The target, bacterial UPF0102 protein A3D19_03615: MNQKDVGRLGETIARRYVEHHGYKIIHTNWHCHWGELDIVGSKQKRLYFFEVKTRQTDVLDSVSHHKLKHLFRTIQFYLKKYHHSFENFQVDFIGVELKHDAPKIIHLENVLEERI

The starting binder: MPLRDMTPEQRREFRRELREARRNFRQALRQLQEYLRNGGDDEEERDRLFDLLQDLFKQFIVLRFRAAAPEQPVFDDPEDYAELFRELQ

Folding the sequences together gives this model.
């Protein structure tokens, strides 16, 4: 089994988690020349960028090495293209650790600490 | 070490570290935002601010992760996950 298949299952699990918690999914795997966004969702007129990290082992290392510069550029392009306000969004991380009997999910809300 | 394995004193120190890491990250983010709002045309300064932000984010997010409680899966039927997991094998 390759890393591409692991990532696909993790994203499927993350999408189900997001929907189960009442978010409306707007885009998945959205791409532009600056990068990509895993899940773009909305809830109560707030825009959420969910960045999904999937591993069959500890997911902490993947989360801690996430490249903020590319993320910021990609989000800025998305907001401009779809005419969204820069003031009404947040970024969340969804860590998915694939375990034999059940996945382990860690949801880190508002990792950029905007509007706190 | 997860929060449940900490002594009360260790938890107090951890919470202090988390507050400080949060404050430092937020300060760096505000500096970058203000720099970009004011034109942001010095490439070396832009790179320095992003590097600082990235380093403080790493310190902050590690502590956020340690403080987080793991959540159980969203599958109503455990067999739905087991089927997907077998497809990875």

The site spanned target helices, strands and loops. The binder's first helix lay against target Leu112 and Glu113, and its second ran from target Phe72 and Leu68 to Phe93 and Ile106. A binder loop then paired with the target strand at Ile105, and the third helix reached target Leu9 and Met1.

All structures and binding effects here were computed, and none was measured. Each candidate was built on and compared with the best design so far, called the parent.

## Candidate 1

With Phe25Lys and Ile61Met, predicted affinity stayed about the same. Binder Lys25 traded packing on target Leu112 and Glu113 for backbone hydrogen bonds and a salt bridge to Glu113, while binder Met61 exchanged target Ser64 for Phe93. Neither mutation was kept.

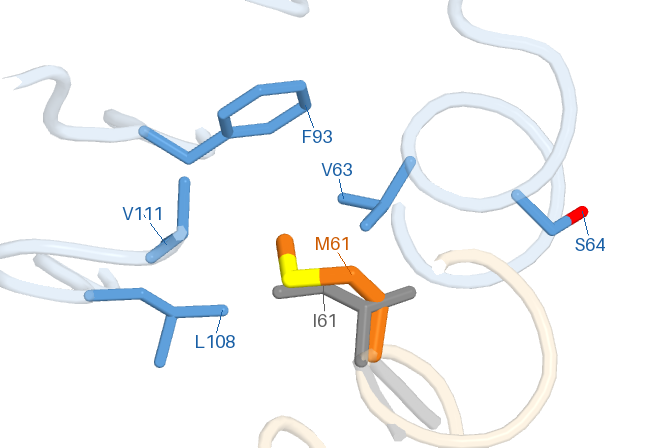
Ile61Met near target Val63, Phe93, Leu108 and Val111, with the old side chain gray, the new one orange and target residues blue. Here and below, any dashes link polar atoms that lie close in one sampled model; the description keeps to bonds found in a majority of the models.

## Candidate 2

The Val74Pro, Leu84Phe form was predicted to grip about as tightly as the parent, which was retained. Binder Pro74 kept target Tyr17 and His20 but lost Arg16. The larger binder Phe84 reached beyond target Leu9 to Thr12 and Arg16, with no net benefit.

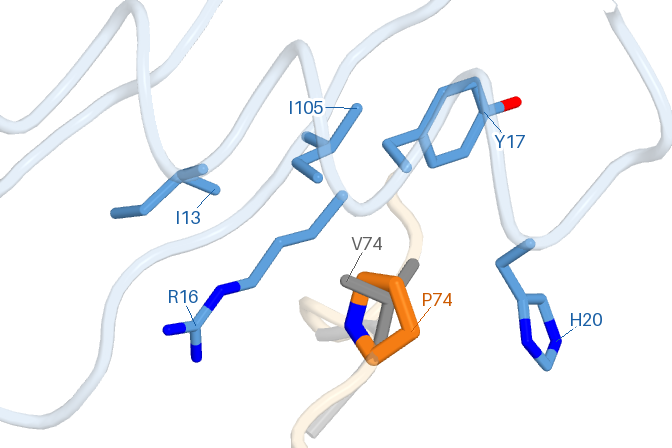
Val74Pro beside target Arg16, Tyr17 and His20.

## Candidate 3

Owing to Arg26Phe and Lys58Gln, the modelled complex strengthened, and this became the parent. Binder Arg26 had packed only on target Glu113, whereas the phenylalanine ring lay across Leu112, Glu113 and Glu114. Binder Gln58 touched target Ser64, as the lysine had. A salt bridge from binder Arg22 to target Glu113 gave way to one from binder Arg30 to target Glu114. Broader ring packing plausibly helped, although neither mutation was tested alone.

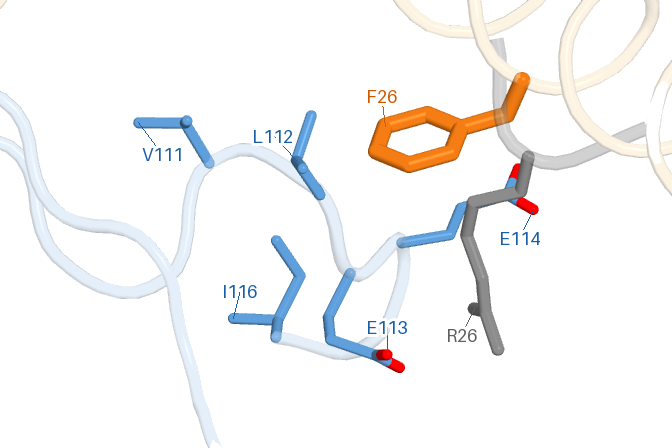
Arg26Phe against target Leu112, Glu113 and Glu114.

## Candidate 4

Predicted affinity for the Glu71Ile, Val74Pro variant was essentially unchanged, so the parent stood. Binder Ile71 preserved the packing on target Tyr17 and Ile105 and the main-chain hydrogen bond to Ile105, which needs no particular side chain. Binder Pro74 gave up target Arg16 and Ile105 and picked up His20.

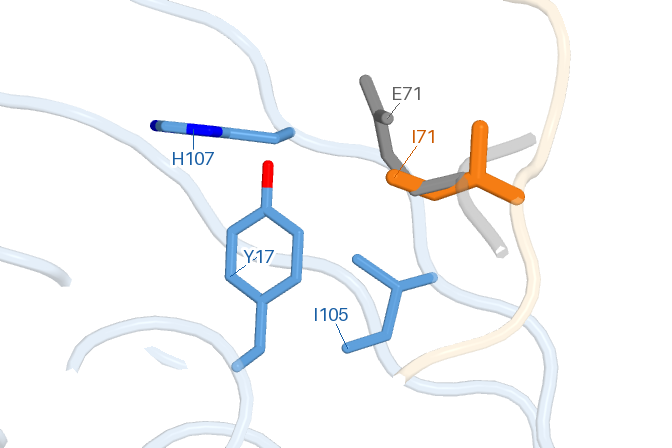
Glu71Ile beside target Tyr17, Ile105 and His107.

## Candidate 5

The binder carrying Asp55Arg and Ala82Arg was expected to hold the target about as tightly, and was set aside. Binder position 55 had no lasting target contact with either charge. Binder Arg82 newly packed on target Asp101, but without a salt bridge.

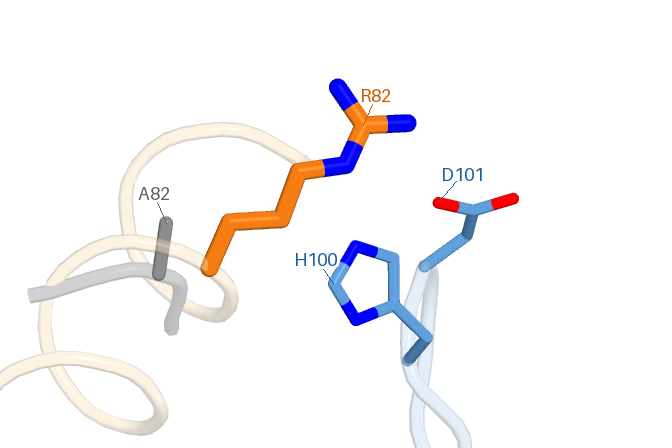
Ala82Arg near target His100 and Asp101.

## Candidate 6

With Arg30Lys, Phe57Leu, Phe60Lys and Phe65Met, the modelled complex weakened, and all were discarded. Binder Lys30 lost the salt bridge to target Glu114, and binder Leu57 exchanged target Phe93 for Val111 and Leu112. Binder Met65 no longer reached target Val59, Leu60 or Gly95. Binder Lys60 gained a hydrogen bond to the backbone of target Val111, but this may have been poor compensation for removing rings from a hydrophobic surface.

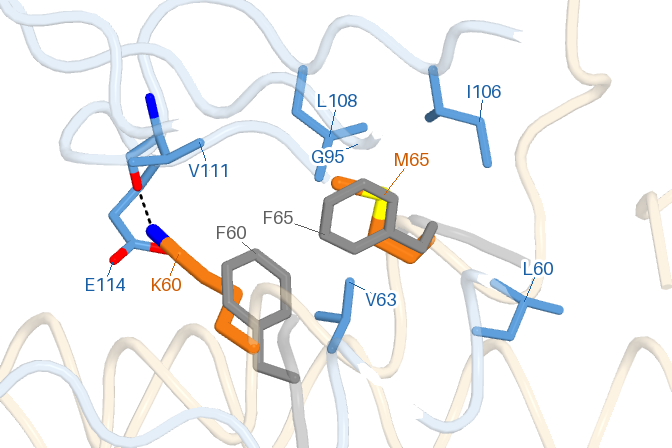
Phe65Met and Phe60Lys near target Leu60, Gly95, Ile106 and Val111.

## Candidate 7

For Phe50Tyr with Pro73Gly, predicted affinity held roughly level, and neither was adopted. Binder Tyr50 packed on target Lys69 and Phe72 as phenylalanine had, suggesting room for a hydroxyl. Binder Gly73 lost the proline's contact with target Ala102 and only grazed His20.

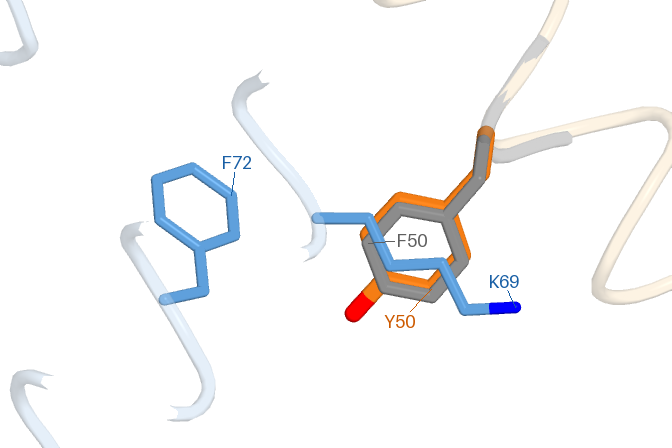
Phe50Tyr against target Lys69 and Phe72.

## Candidate 8

The Phe26Trp, Leu88Phe form was predicted to grip less tightly and was dropped. Despite its size, binder Trp26 lost target Leu112, and the salt bridge from binder Arg30 to target Glu114 disappeared. Binder Phe88 added target Met1 and Arg8 to Asp5 and Leu9, so touching more residues did not ensure a better design.

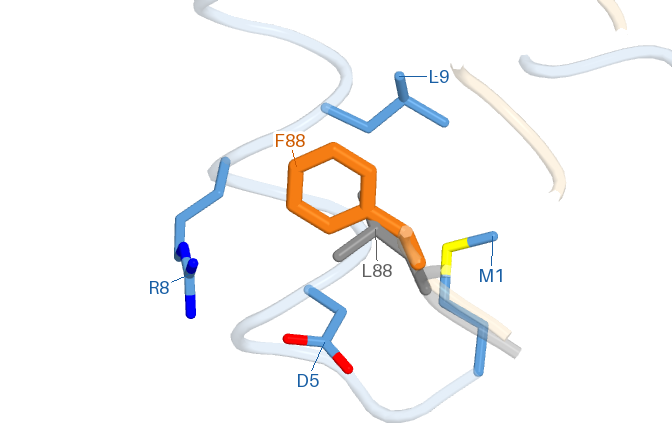
Leu88Phe among target Met1, Asp5, Arg8 and Leu9.

## Candidate 9

Under Phe26Met, Leu53Met, Phe57Trp and Phe85Tyr, the computed complex weakened greatly, leaving the parent in place. Binder Met26 lost target Leu112. Binder Trp57 lost target Phe93, instead touching His66 and hydrogen bonding to the Val111 backbone. Binder Met53 kept the leucine's partners, and binder Tyr85 added target Leu9. The lost hydrophobic contacts at binder positions 26 and 57 were the likelier causes.

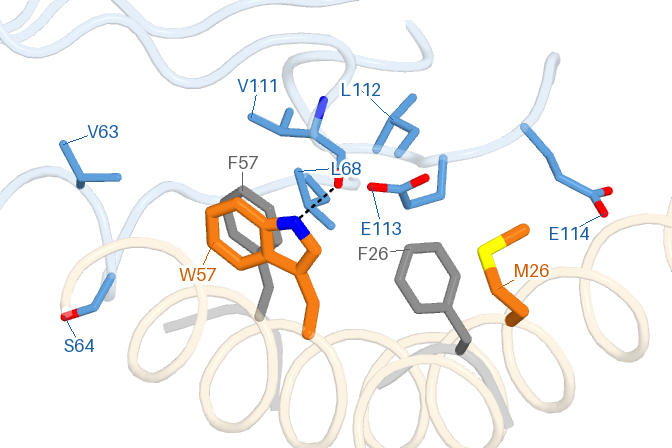
Phe57Trp and Phe26Met near target Leu68, Val111, Leu112 and Glu113.

## Candidate 10

Predicted affinity for the Leu53Glu, Gln58Glu, Glu71Ser, Val74Phe variant went down, and it was rejected. Binder Glu53 kept target Phe72 but lost Leu68, while binder Glu58 moved from target Ser64 onto Leu68. Carboxylates beside this hydrophobic patch were probably costly. Binder Ser71 retained the main-chain bond to target Ile105 but lost its packing, and binder Phe74 traded target Arg16, Tyr17 and Ile105 for His20.

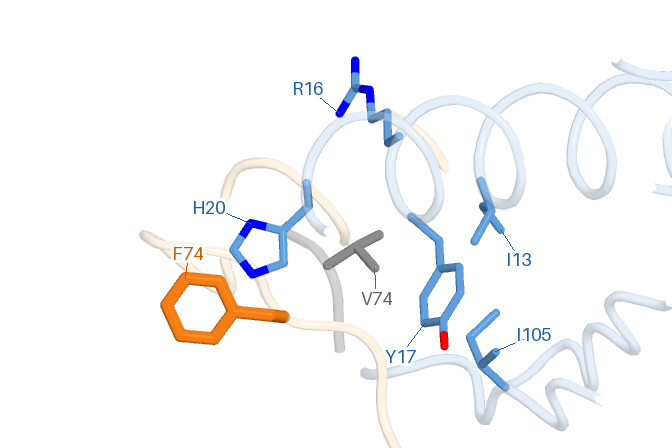
Val74Phe near target Arg16, Tyr17, His20 and Ile105.

## Candidate 11

The binder with Asp47Arg, Val74Pro, Asp80Glu and Gln89Leu was predicted to grip more tightly, and all four passed into a new parent. Binder Pro74 added target Ile13 and His20 to the valine's partners, and its backbone hydrogen bonded to target Arg16. Binder Glu80, longer than the uninvolved aspartate, formed a salt bridge with that same arginine. Binder Leu89 packed on target Met1, which glutamine had only brushed, while binder Arg47 gave up the salt bridge to target Lys69. Since Val74Pro had appeared in candidates with no gain, the benefit probably depended on its companions.

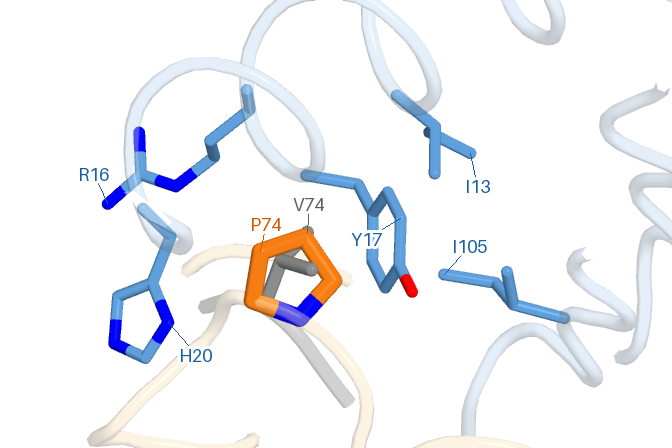
Val74Pro among target Ile13, Arg16, Tyr17, His20 and Ile105.

## Candidate 12

Owing to Arg22His and Phe75Val, the modelled complex weakened, and neither was kept. Binder His22 gained packing and a hydrogen bond at target Glu114. Binder Phe75, however, had covered target Ile13, Arg16 and Pro103, and valine held none of them, presumably because it was too short.

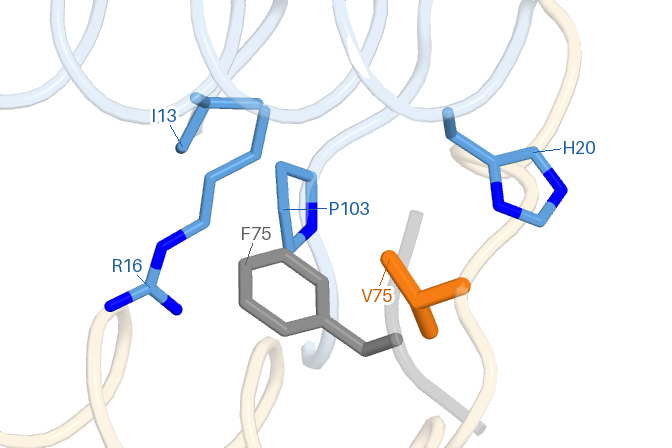
Phe75Val near target Ile13, Arg16 and Pro103.

## Candidate 13

Predicted affinity for the Phe50Tyr, Glu83Arg variant stayed about the same, as the parent remained. Binder Tyr50 again matched phenylalanine on target Lys69 and Phe72, and binder position 83 had no stable target contact before or after its charge was reversed.

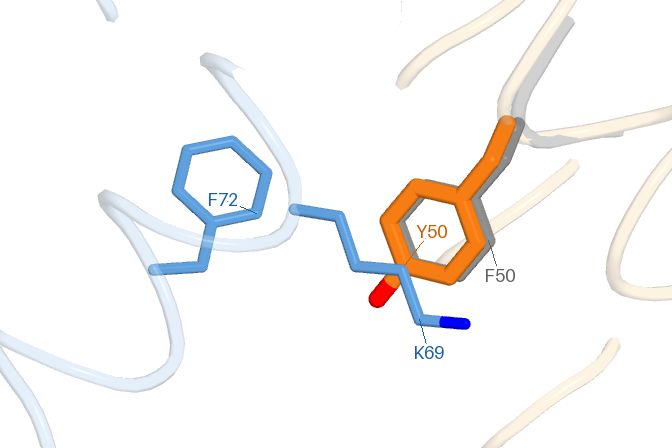
Phe50Tyr beside target Lys69 and Phe72.

## Candidate 14

The Phe65Ile, Pro74Met form was predicted to grip far less tightly and was discarded. Binder Ile65 lost target Val59, Gly95 and Ile106, touching Leu60 and Val63 instead. Binder Met74 lost target His20 and the hydrogen bond to Arg16. The binder also shifted, with its Phe57 leaving target Phe93, suggesting that one or both replaced residues had helped seat it.

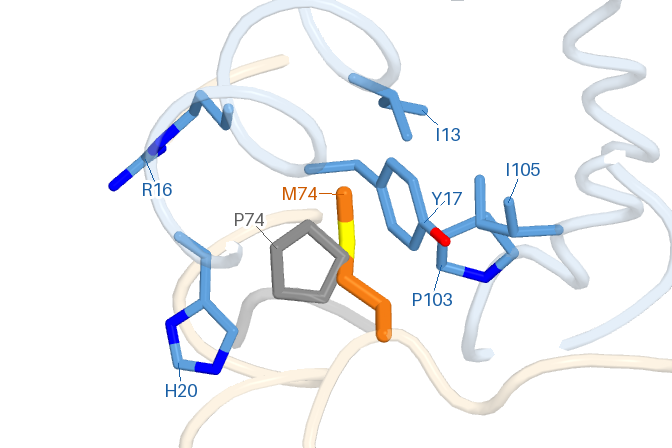
Pro74Met near target Ile13, Arg16, Tyr17 and His20.

## Candidate 15

With Phe26Lys, Phe57Tyr, Arg64Val and Leu88Tyr, the modelled complex weakened sharply, and none was retained. The binder shifted, and its Tyr57 left target Leu68 and Phe93 for Leu71, Phe72 and Leu112. Binder Lys26 replaced broad packing with a salt bridge to target Glu113. Binder Val64 lost the arginine's hold on target Leu108 and the Glu109 backbone, and binder Tyr88 left target Met1 and Leu9. No single cause could be separated out.

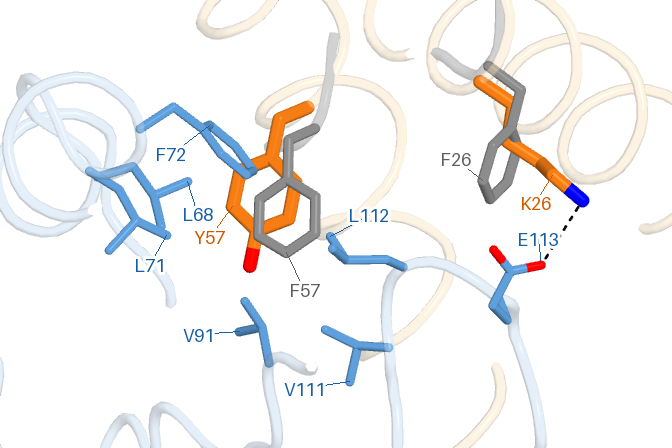
Phe57Tyr and Phe26Lys near target Leu68, Phe72, Leu112 and Glu113, with the old binder laid onto the new pose.

## Candidate 16

For Phe60Leu, Phe65Lys, Ala68Gly and Glu71Ile, predicted affinity fell steeply, and the parent stood. The binder could not be placed reliably, so its new contacts were unknown. Binder Phe65 had sat among target Val59, Phe93, Ile106 and Leu108, where a lysine's charge would be hard to bury. That was a likely cause, particularly as Glu71Ile had been tolerated earlier.

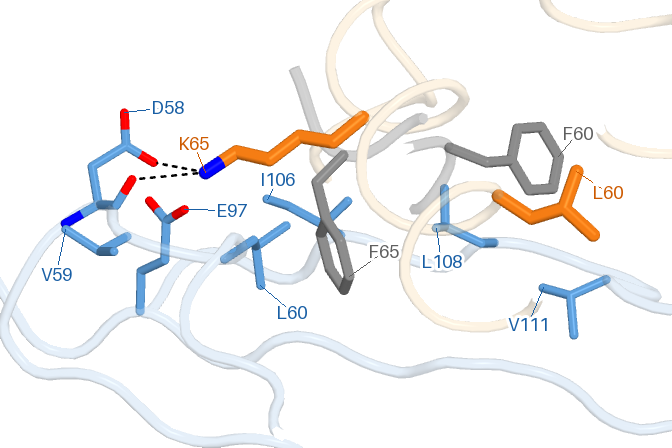
Phe65Lys and Phe60Leu near target Val59, Ile106, Leu108 and Val111.

## Candidate 17

The binder bearing Asp51Glu, Ala68His, Asp76Pro and Phe85Ile was expected to grip about as tightly, and was not adopted. Binder His68 added target Leu108 and a hydrogen bond to the His107 backbone, and binder Pro76 gained target Ile13 and Pro103. Binder Ile85 lost most of the ring's contact with target Met1 and Leu9, while binder position 51 stayed uninvolved. Gains and losses may have cancelled.

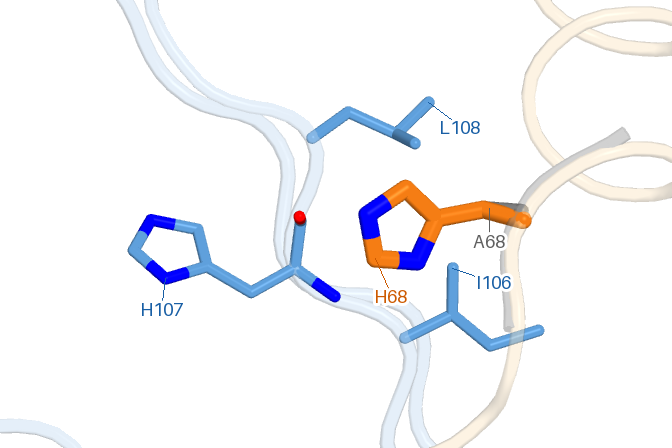
Ala68His beside target Ile106, His107 and Leu108.

## Candidate 18

Owing to Phe25Tyr, Phe57Ile, Phe65Val and Phe85Tyr, the computed complex weakened greatly, and the candidate was rejected. The binder took a different pose. Its Ile57 left target Leu68 and Phe93, and its Val65 lost target Val59, Gly95 and Ile106. Binder Tyr25 and Tyr85 hydrogen bonded to the target backbone at Leu112 and Lys99, respectively, but apparently could not offset shrinking the central rings.

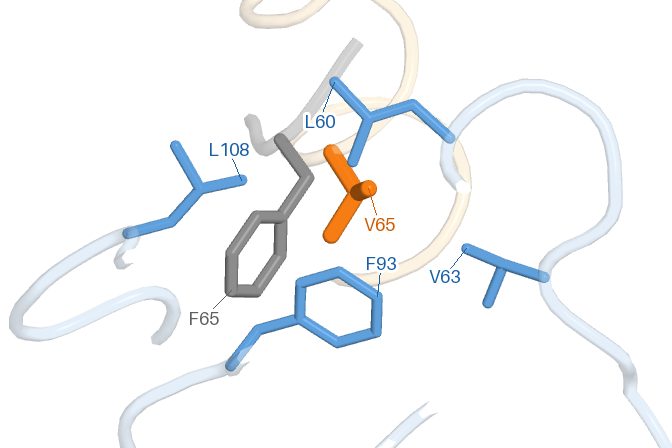
Phe65Val near target Leu60, Val63, Phe93 and Leu108, with the old binder laid onto the new pose.

## The final design

Candidate 11 was the best overall, with a confidently modelled interface and better predicted binding than the start. It carried Arg26Phe, Asp47Arg, Lys58Gln, Val74Pro, Asp80Glu and Gln89Leu.

Its sequence: MPLRDMTPEQRREFRRELREARRNFFQALRQLQEYLRNGGDDEEERRRLFDLLQDLFQQFIVLRFRAAAPEQPPFDDPEEYAELFRELL

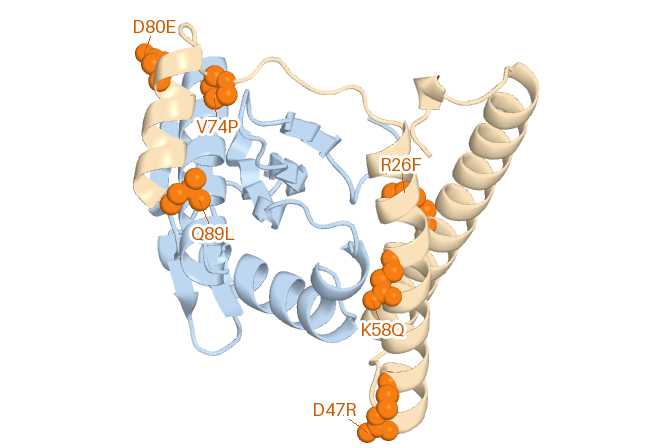
The whole final complex, with the target pale blue, the binder pale orange and side chains that differ from the start as orange spheres.

The predictions favored phenylalanine at binder positions 57 and 65, on the hydrophobic surface around target Leu68, Phe93, Val59 and Ile106. Every candidate replacing either fared worse, although always with other mutations present. They also favored binder Phe26 across target Leu112 to Glu114, binder Phe75 over target Ile13 and Pro103, and a nonpolar binder residue 53 on target Leu68 and Phe72.

Around this core, the favored combination placed binder Pro74 and Glu80 at target Arg16 and binder Leu89 on target Met1. It also kept the main-chain pairing of binder residue 71 with target Ile105 and the salt bridge from binder Arg30 to target Glu114. Binder position 50 accepted phenylalanine or tyrosine, and charge reversals at the uninvolved binder positions 55 and 83 appeared to matter little. The predictions argued against shrinking the key rings, enlarging those at binder positions 26 and 57, or placing charge on the target's hydrophobic surface.